The target is a bacterial CHY-type domain-containing protein, or possibly one domain of it. Its binding site combines a strand, a short helix and a cysteine-bearing loop. The binder is a 118-residue nanobody, and each chain is numbered sequentially, without an antibody numbering scheme. All structures and outcomes here are computed predictions, not measurements.

Target sequence: MTAPDSLDGTDPLLRGVGLDAQTRCAHYATARDVVALRFACCPAYWSCHRCHAELADHPAVPVPAGDFDRPHVLCGVCRTELSVAAYLALEATADPACPACGAPFNPGCAAHAPLYFDVPASGSPAGDVDPATRP

Starting nanobody: QVQLVETGGGLVQAGGSLRLSCATSGFTFSLAAMGWYRQAPGKERELVASIYILGNTKYADSVKGRFTISRDNAKNTISLEMNSLKPDDTAVYYCNIIALPYYRKSNWGQGTQVTVSS

This is the structural model for those sequences.
């Protein structure tokens, strides 16, 4: 039975393998794995890239850099949507957390950013500037 | 332009109290997680108190129970009530945006000096 817990008229579609109430999945289930992501290819938020690979009928398309001001990240705790640029900026900090509810996010997710967003591969320097401030 | 103006610092004896204030402009304040940071000479700036959009707060262990962060969305301000001050609390205190649901670059203000004498 599905309870309608986000009925402000804009409840996001969520998908994942073994999805829990805070958007953890069978692949990433630590206490801080509470972020779901929307690719450029479809309207659903996915708990991780592997969930999309297993369940979707199409290949994942990372969010293009021109769309980084748009909401593509969902906090699984409070359901606040974040833009890509906001999410990348907070993941660059020592203790990333949801700006709305303060739920801690997994700082290790930065290594997977190129699977979701059109950014340089993990370990690439962003030059001398913060990657979140690049055009 | 984001502007952040810290006030309320001063010299106080150990065990005393101060209340800091931060006036902000240039962003949608009600949609920002905000924080107070401090920087002692020769040290990295550290976050000591946070207040999130939904009202949740977090504190560094070194100030927990002694400091209280609050926000006033009508005035676009945050405050820091500092009680039971210790010499180790001596620092320049800064407010800043911790995070927004959308991106906005922010710069540091001038800060306000807090000095706690023994």
């Amino acid at each position: 039975m599905t309870a309608p817990d986000s009925l402000d008229g804009t409840d996001p579609l969520l998908r994942g393998v073994g999805l829990d109430a805070q958007t953890r999945c069978a692949h990433y289930a630590t206490a801080r794995d509470v972020v779901a992501l929307r690719f450029a290819c479809c309207p659903a938020y996915w708990s991780c890239h592997r969930c999309h690979a297993e369940l979707a009928d199409h290949p994942a398309v990372p969010v293009p850099a021109g769309d980084f001001d748009r909401p593509h990240v969902l906090c699984g705790v409070c359901r606040t949507e974040l833009s890509v640029a906001a999410y990348l900026a907070l993941e660059a900090t020592a203790d990333p957390a949801c700006p709305a509810c303060g739920a801690p996010f997994n700082p290790g997710c930065a290594a997977h950013a190129p699977l979701y967003f059109d950014v340089p591969a993990s370990g690439s320097p962003a030059g001398d500037v913060d990657p979140a401030t690049r055009p | 332009q984001v502007q952040l103006v810290e006030t309320g610092g001063g010299l106080v004896q150990a065990g005393g109290s101060l209340r800091l204030s931060c006036a902000t402009s240039g962003f949608t304040f009600s949609l920002a997680a905000m924080g107070w940071y401090r920087q002692a000479p020769g040290k990295e700036r550290e976050l000591v108190a946070s207040i999130y959009i939904l009202g949740n707060t977090k504190y560094a262990d070194s100030v927990k129970g002694r400091f209280t962060i609050s926000r006033d969305n009508a005035k676009n301000t945050i405050s820091l009530e500092m009680n039971s001050l210790k010499p180790d609390d001596t620092a320049v205190y800064y407010c800043n945006i911790i995070a927004l649901p959308y991106y906005r670059k922010s710069n540091w203000g001038q800060g306000t000096q807090v000095t706690v004498s023994s």

At the start, the nanobody's CDR2 loop lies along target Pro99 to Gly102, CDR1 meets that same proline, and CDR3 also reaches the strand and helix. Each candidate is made from, and compared with, the best design so far, called the template.

What happens when the nanobody receives Ala33Gln + Ile53Val? The candidate comes out behind in the prediction. In the template, CDR1's Ala33 rests against target Pro99, while CDR2's Ile53 contacts target Pro99 and Ala100 and hydrogen-bonds with them backbone to backbone. Glutamine may crowd the proline, or valine may cover less surface, but no reliable placement emerges to show the new contacts.

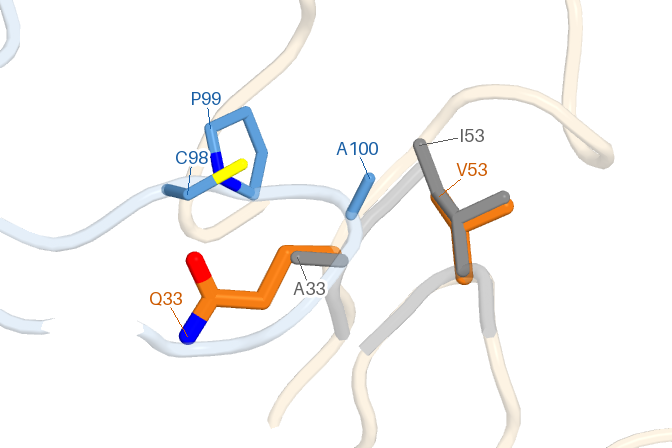
Ala33Gln + Ile53Val near target Cys98, Pro99 and Ala100, with old side chains gray, new ones orange and target residues blue. Here and below, any dashes link polar atoms that lie close in one sampled model; the text counts only contacts that most of the models share.

How does Ala33Ile + Tyr103Ala fare? It is predicted to bind far more weakly, and its position on the target is uncertain. Isoleucine adds branched bulk where binder Ala33 meets target Pro99, while alanine removes the CDR3 ring that lies against target Ala85 and Ala89. Either crowding or lost helix contact could be responsible.

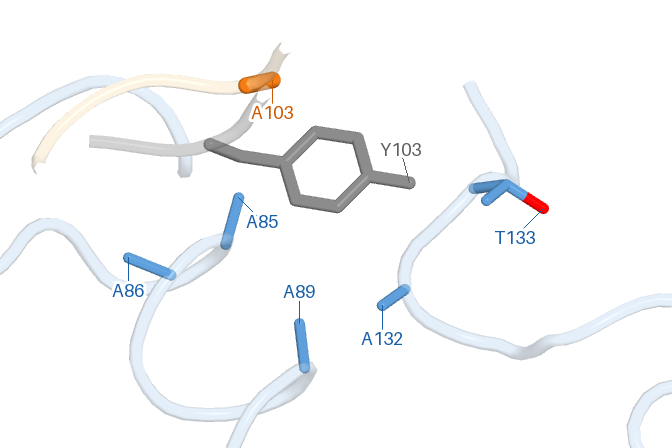
Tyr103Ala, overlaid on the template's pose, near target Ala85, Ala86 and Ala89.

What does Leu100Asn + Pro101His do in CDR3? This candidate falls far behind in the prediction. The template's Leu100 only grazes target Ala86 and Pro99, while its Pro101 forms a backbone hydrogen bond with target Ser83. The new complex is too uncertain to read, but swapping a nonpolar side chain and a rigid ring for polar residues may reshape the loop.

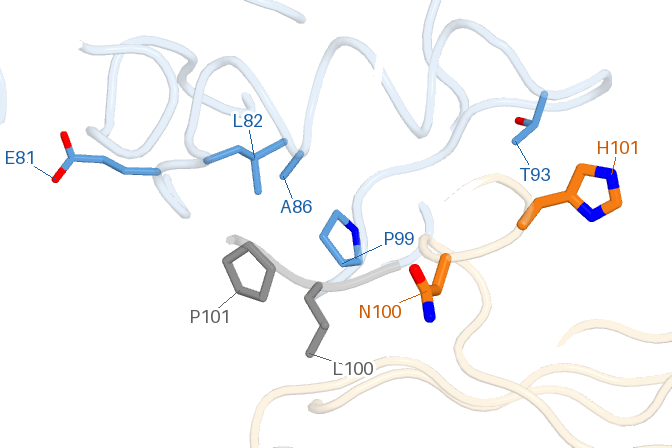
Leu100Asn + Pro101His, overlaid on the template's pose, near target Leu82, Ala86 and Pro99.

And Leu100Ser + Pro101Gly, at the same positions? Predicted binding is again much weaker, with no dependable arrangement of the two chains. Serine offers little nonpolar surface, and glycine frees the backbone, so together they may loosen the segment that pairs with target Ser83.

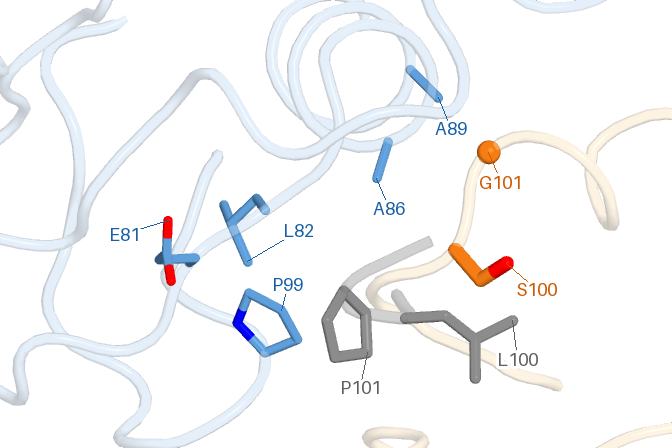
Leu100Ser + Pro101Gly, overlaid on the template's pose, near target Glu81, Leu82 and Ala86.

Where does Tyr52Met + Tyr103His land? It lands far behind the template in the prediction. Binder Tyr52, in CDR2, spreads across target Pro99, Cys101 and Gly102, a surface that flexible methionine may cover poorly. Histidine also offers the target helix a smaller, more polar ring than binder Tyr103. Neither new residue can be placed with confidence.

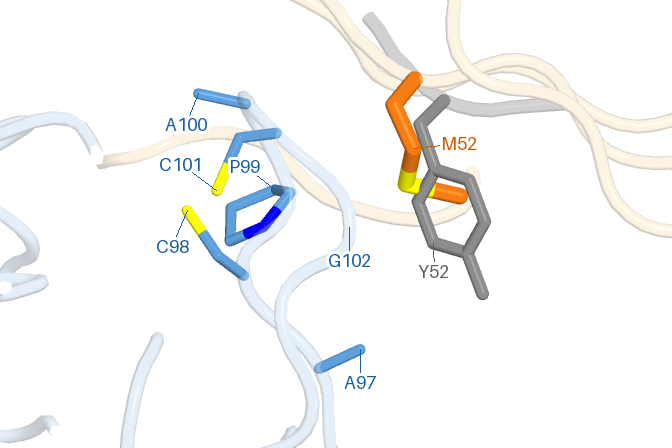
Tyr52Met beside the target loop from Ala97 to Gly102.

What follows from Ala99Val + Tyr103Leu, both in CDR3? Much weaker binding is predicted, and the new contacts remain unresolved. Binder Ala99, like Ala33, sits against target Pro99, where even valine might be too large. Leucine, meanwhile, lacks the flat ring that the template presents to target Ala85 and Ala89.

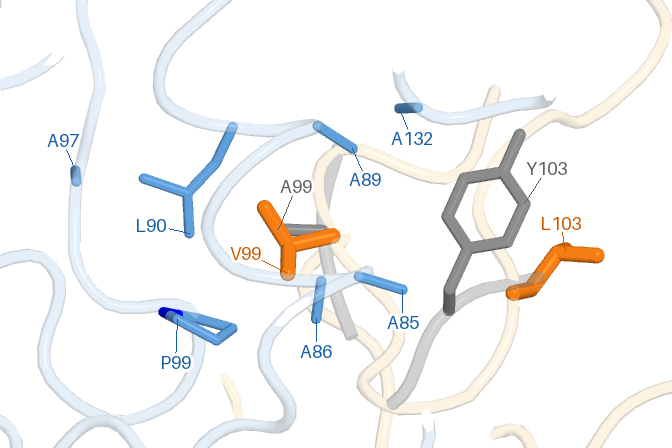
Ala99Val + Tyr103Leu, overlaid on the template's pose, near target Ala85, Ala89, Leu90 and Pro99.

How does CDR2 take Asn56Thr + Lys58Leu? The prediction puts this candidate far behind. In the template, Asn56 touches target Cys101, and Lys58 lies against target Gly102 and hydrogen-bonds to its backbone. Leucine's side chain cannot make that bond, a plausible cost, although there is no trustworthy pose to check and threonine may contribute too.

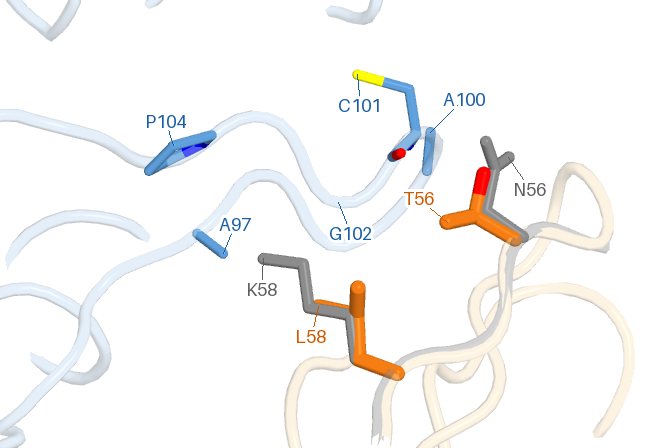
Asn56Thr + Lys58Leu, overlaid on the template's pose, near target Cys101, Gly102 and Pro104.

What about Ala33Leu + Tyr103Gly? It is predicted to bind far more weakly, without a convincing placement. Once more, a larger side chain is introduced beside target Pro99 while the ring facing the target helix disappears. The two effects cannot be separated, and the starting nanobody remains the template.

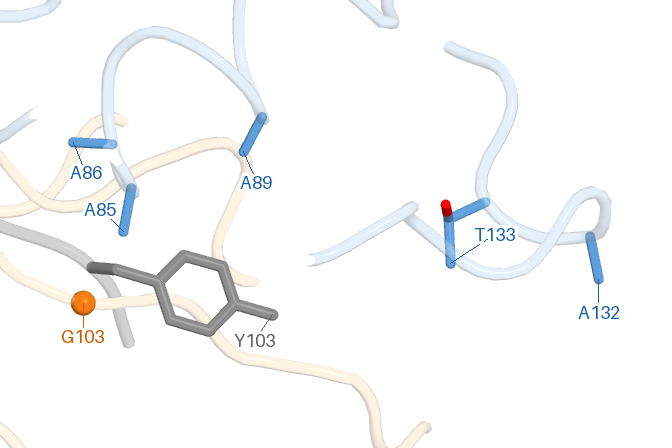
Tyr103Gly near target Ala85, Ala86 and Ala89.

What comes of Ile98Val + Arg104Val in CDR3? This candidate comes out ahead in the prediction and becomes the template. Neither position makes steady contact with the target, before or after. However, the nanobody shifts, and its Pro101 gains contact with target Leu82. The edits may act indirectly through the shape or charge of the loop, though neither can be credited alone.

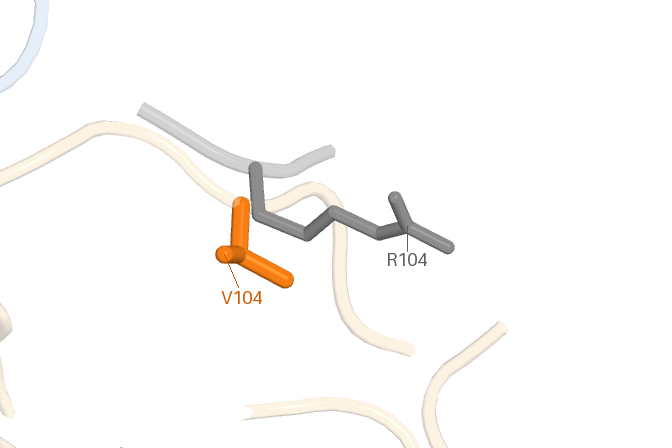
Arg104Val, with no target residue close enough to be drawn.

With those valines carried forward, how does Leu100Ile + Pro101Thr compare? It is predicted to bind far more tightly, so both edits join the template. The pose shifts, yet binder Ile100 still only brushes target Ala86 and Pro99. Binder Thr101, like the proline before it, touches target Leu82 and Pro99 and keeps the backbone bond to target Ser83. These contacts do not explain the gain. One possibility is that the new residues, both beta-branched, favor an extended backbone suited to the target strand.

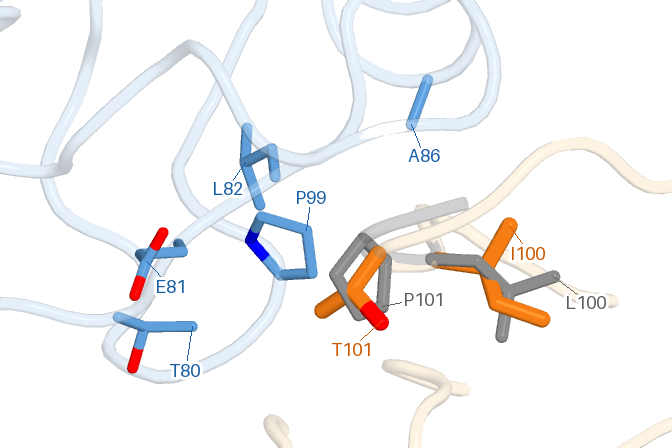
Leu100Ile + Pro101Thr, with the old binder overlaid on the new pose, near target Leu82, Ala86 and Pro99.

What is the effect of Leu54Asp + Tyr103Arg? The candidate comes out behind in the prediction. Binder Tyr103 now only skims the target, whereas Arg103 forms a salt bridge with target Asp69 and leans on target Ala85. In CDR2, Asp54 keeps the backbone bond to target Ala100 but loses leucine's contact with target Cys78, and binder Asn56 stops resting against target Cys101. The new charge pair apparently fails to offset a poorer fit around the cysteines.

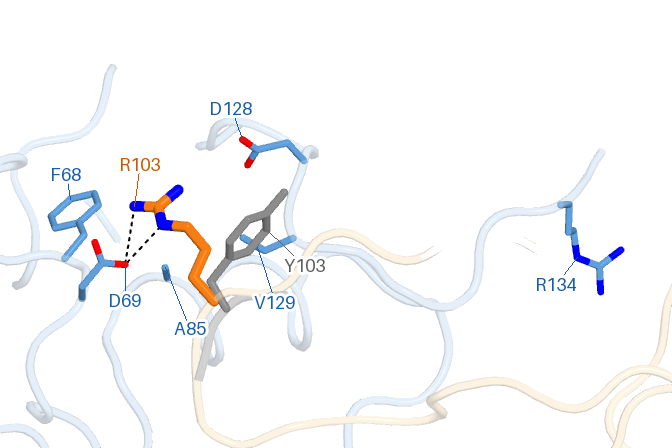
Tyr103Arg near target Phe68, Asp69 and Ala85.

Where does Leu54Arg + Asn56Val leave things? It comes out about level in the prediction, and the template is kept. Binder Arg54 retains contact with target Cys78 and Ala100, including the backbone bond to the latter, and adds a hydrogen bond to the backbone of target Cys78. Its long side chain may stand in for leucine. Binder Val56 loses asparagine's hydrogen bond to target Cys101 and scarcely reaches it, so gains and losses may cancel.

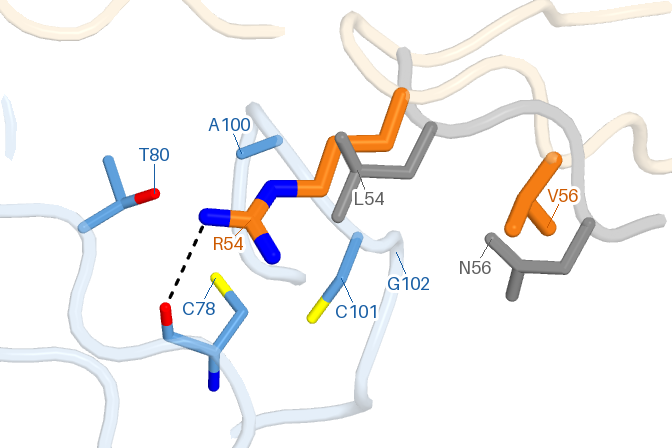
Leu54Arg + Asn56Val near target Cys78, Ala100 and Cys101.

How does the design respond to Ala33Val + Ala99Met? Its predicted binding is much weaker. Both new residues still touch target Pro99, and binder Met99 also meets target Leu90, as the template's alanine does. But the nanobody moves, and its Thr101 loses the backbone bond to target Ser83. Added bulk around the proline plausibly pushes CDR3 out of alignment with the strand.

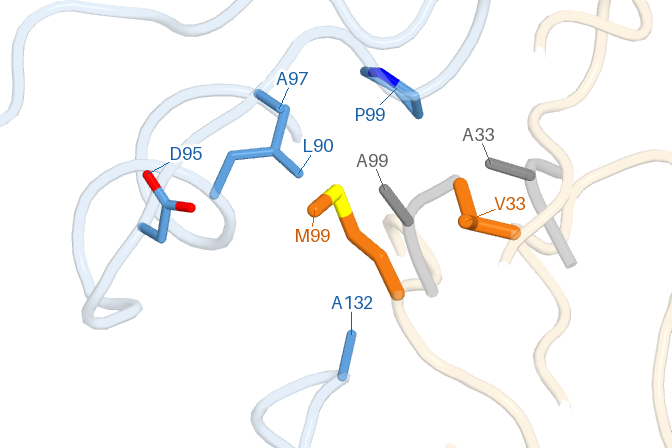
Ala33Val + Ala99Met near target Leu90, Ala97 and Pro99.

What does Tyr52Leu + Ile53Val bring? It drops far behind in the prediction. The template's Tyr52 covers target Cys98, Pro99, Cys101 and Gly102, of which leucine reaches only Cys101. Binder Val53 keeps the backbone bond to target Pro99 but loses the one to target Ala100. As the pose shifts, binder Asn56 no longer rests on target Cys101, and binder Lys58 releases target Gly102. The smaller side chains seem to unseat much of CDR2.

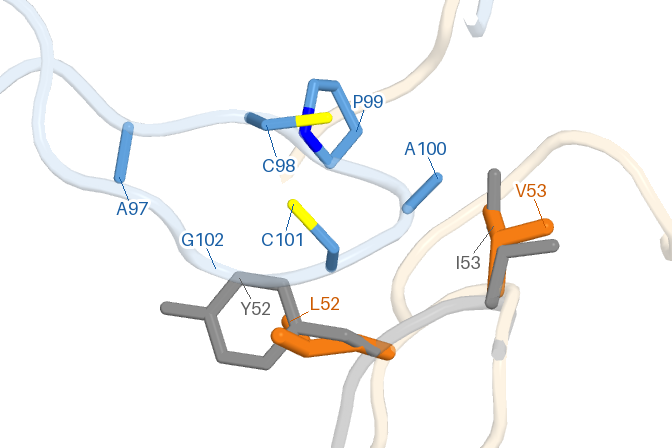
Tyr52Leu + Ile53Val beside the target loop from Ala97 to Gly102.

And what of Tyr52Trp + Ile100Leu? This pair is predicted to bind far more weakly. Binder Trp52 gains target Ala97 but gives up target Cys101, and in the shifted pose binder Asn56 also loses its packing against that cysteine. The restored binder Leu100 grazes the same residues as isoleucine. The larger ring may displace CDR2, but the reversion could also undo part of the earlier CDR3 gain.

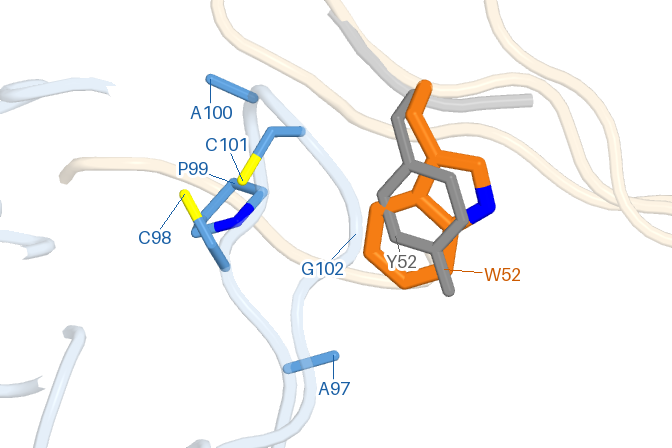
Tyr52Trp near target Ala97, Pro99, Cys101 and Gly102.

How does Leu54Thr + Tyr103Glu turn out? The prediction places it far behind the template. Binder Thr54 adds a hydrogen bond to the backbone of target Ala100 but loses target Cys78 and Cys101, and binder Asn56 no longer lies against the latter. Binder Glu103 touches target Ala85. Threonine may be too short to cover the cysteines, and glutamate may be repelled by target Asp69.

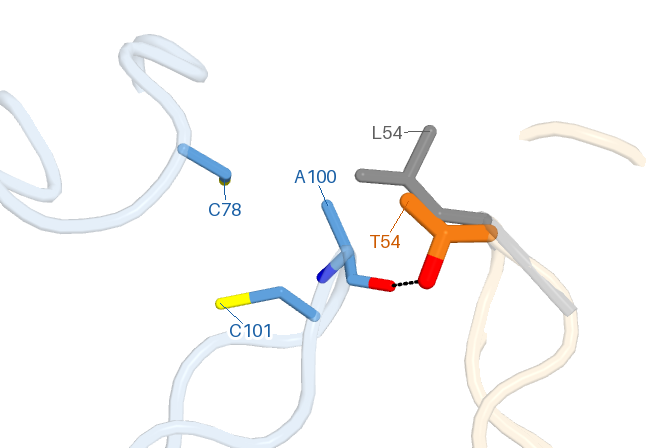
Leu54Thr near target Cys78, Ala100 and Cys101.

The best design overall carries Ile98Val + Leu100Ile + Pro101Thr + Arg104Val, all in CDR3. It is predicted to bind far more tightly than the starting nanobody, and its interface is modelled with confidence.

Final nanobody: QVQLVETGGGLVQAGGSLRLSCATSGFTFSLAAMGWYRQAPGKERELVASIYILGNTKYADSVKGRFTISRDNAKNTISLEMNSLKPDDTAVYYCNIVAITYYVKSNWGQGTQVTVSS

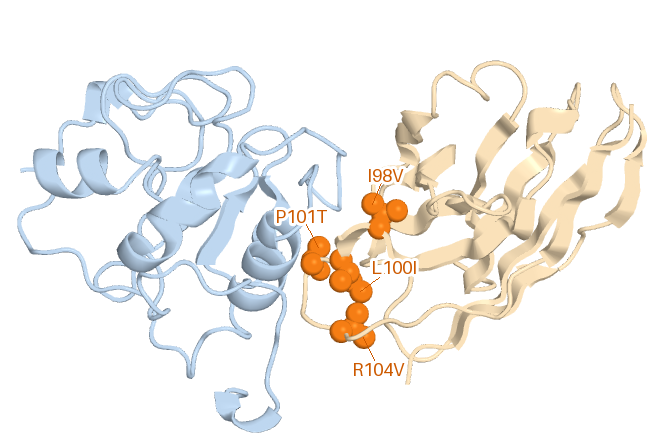
The whole final complex, with the target pale blue, the binder pale orange and side chains that differ from the start as orange spheres.

The predictions favor a binder that fits closely around target Pro99 and hydrogen-bonds to the nearby backbone. Because every edit comes paired with another, preferences at single positions remain inferences. CDR2 carries much of the interface: a tyrosine ring at binder position 52 spans the target loop, Ile53 and Leu54 supply nonpolar contact and backbone pairing, and Asn56 and Lys58 bond to target Cys101 and Gly102. Binder position 54 seems to need enough length to reach target Cys78, and arginine is tolerated there alongside valine at 56.

In CDR3, the favored combination is beta-branched Ile100 and Thr101, with the threonine against target Leu82 and paired with target Ser83, flanked by valines at binder positions 98 and 104. Binder Tyr103 is best retained, since every candidate replacing it falls behind, though its final contact is light. Above all, the predictions favor small alanines at binder positions 33 and 99 and an intact CDR2 surface. They argue against added bulk beside target Pro99, replacing binder Tyr52 or Lys58, and short polar side chains at binder position 54.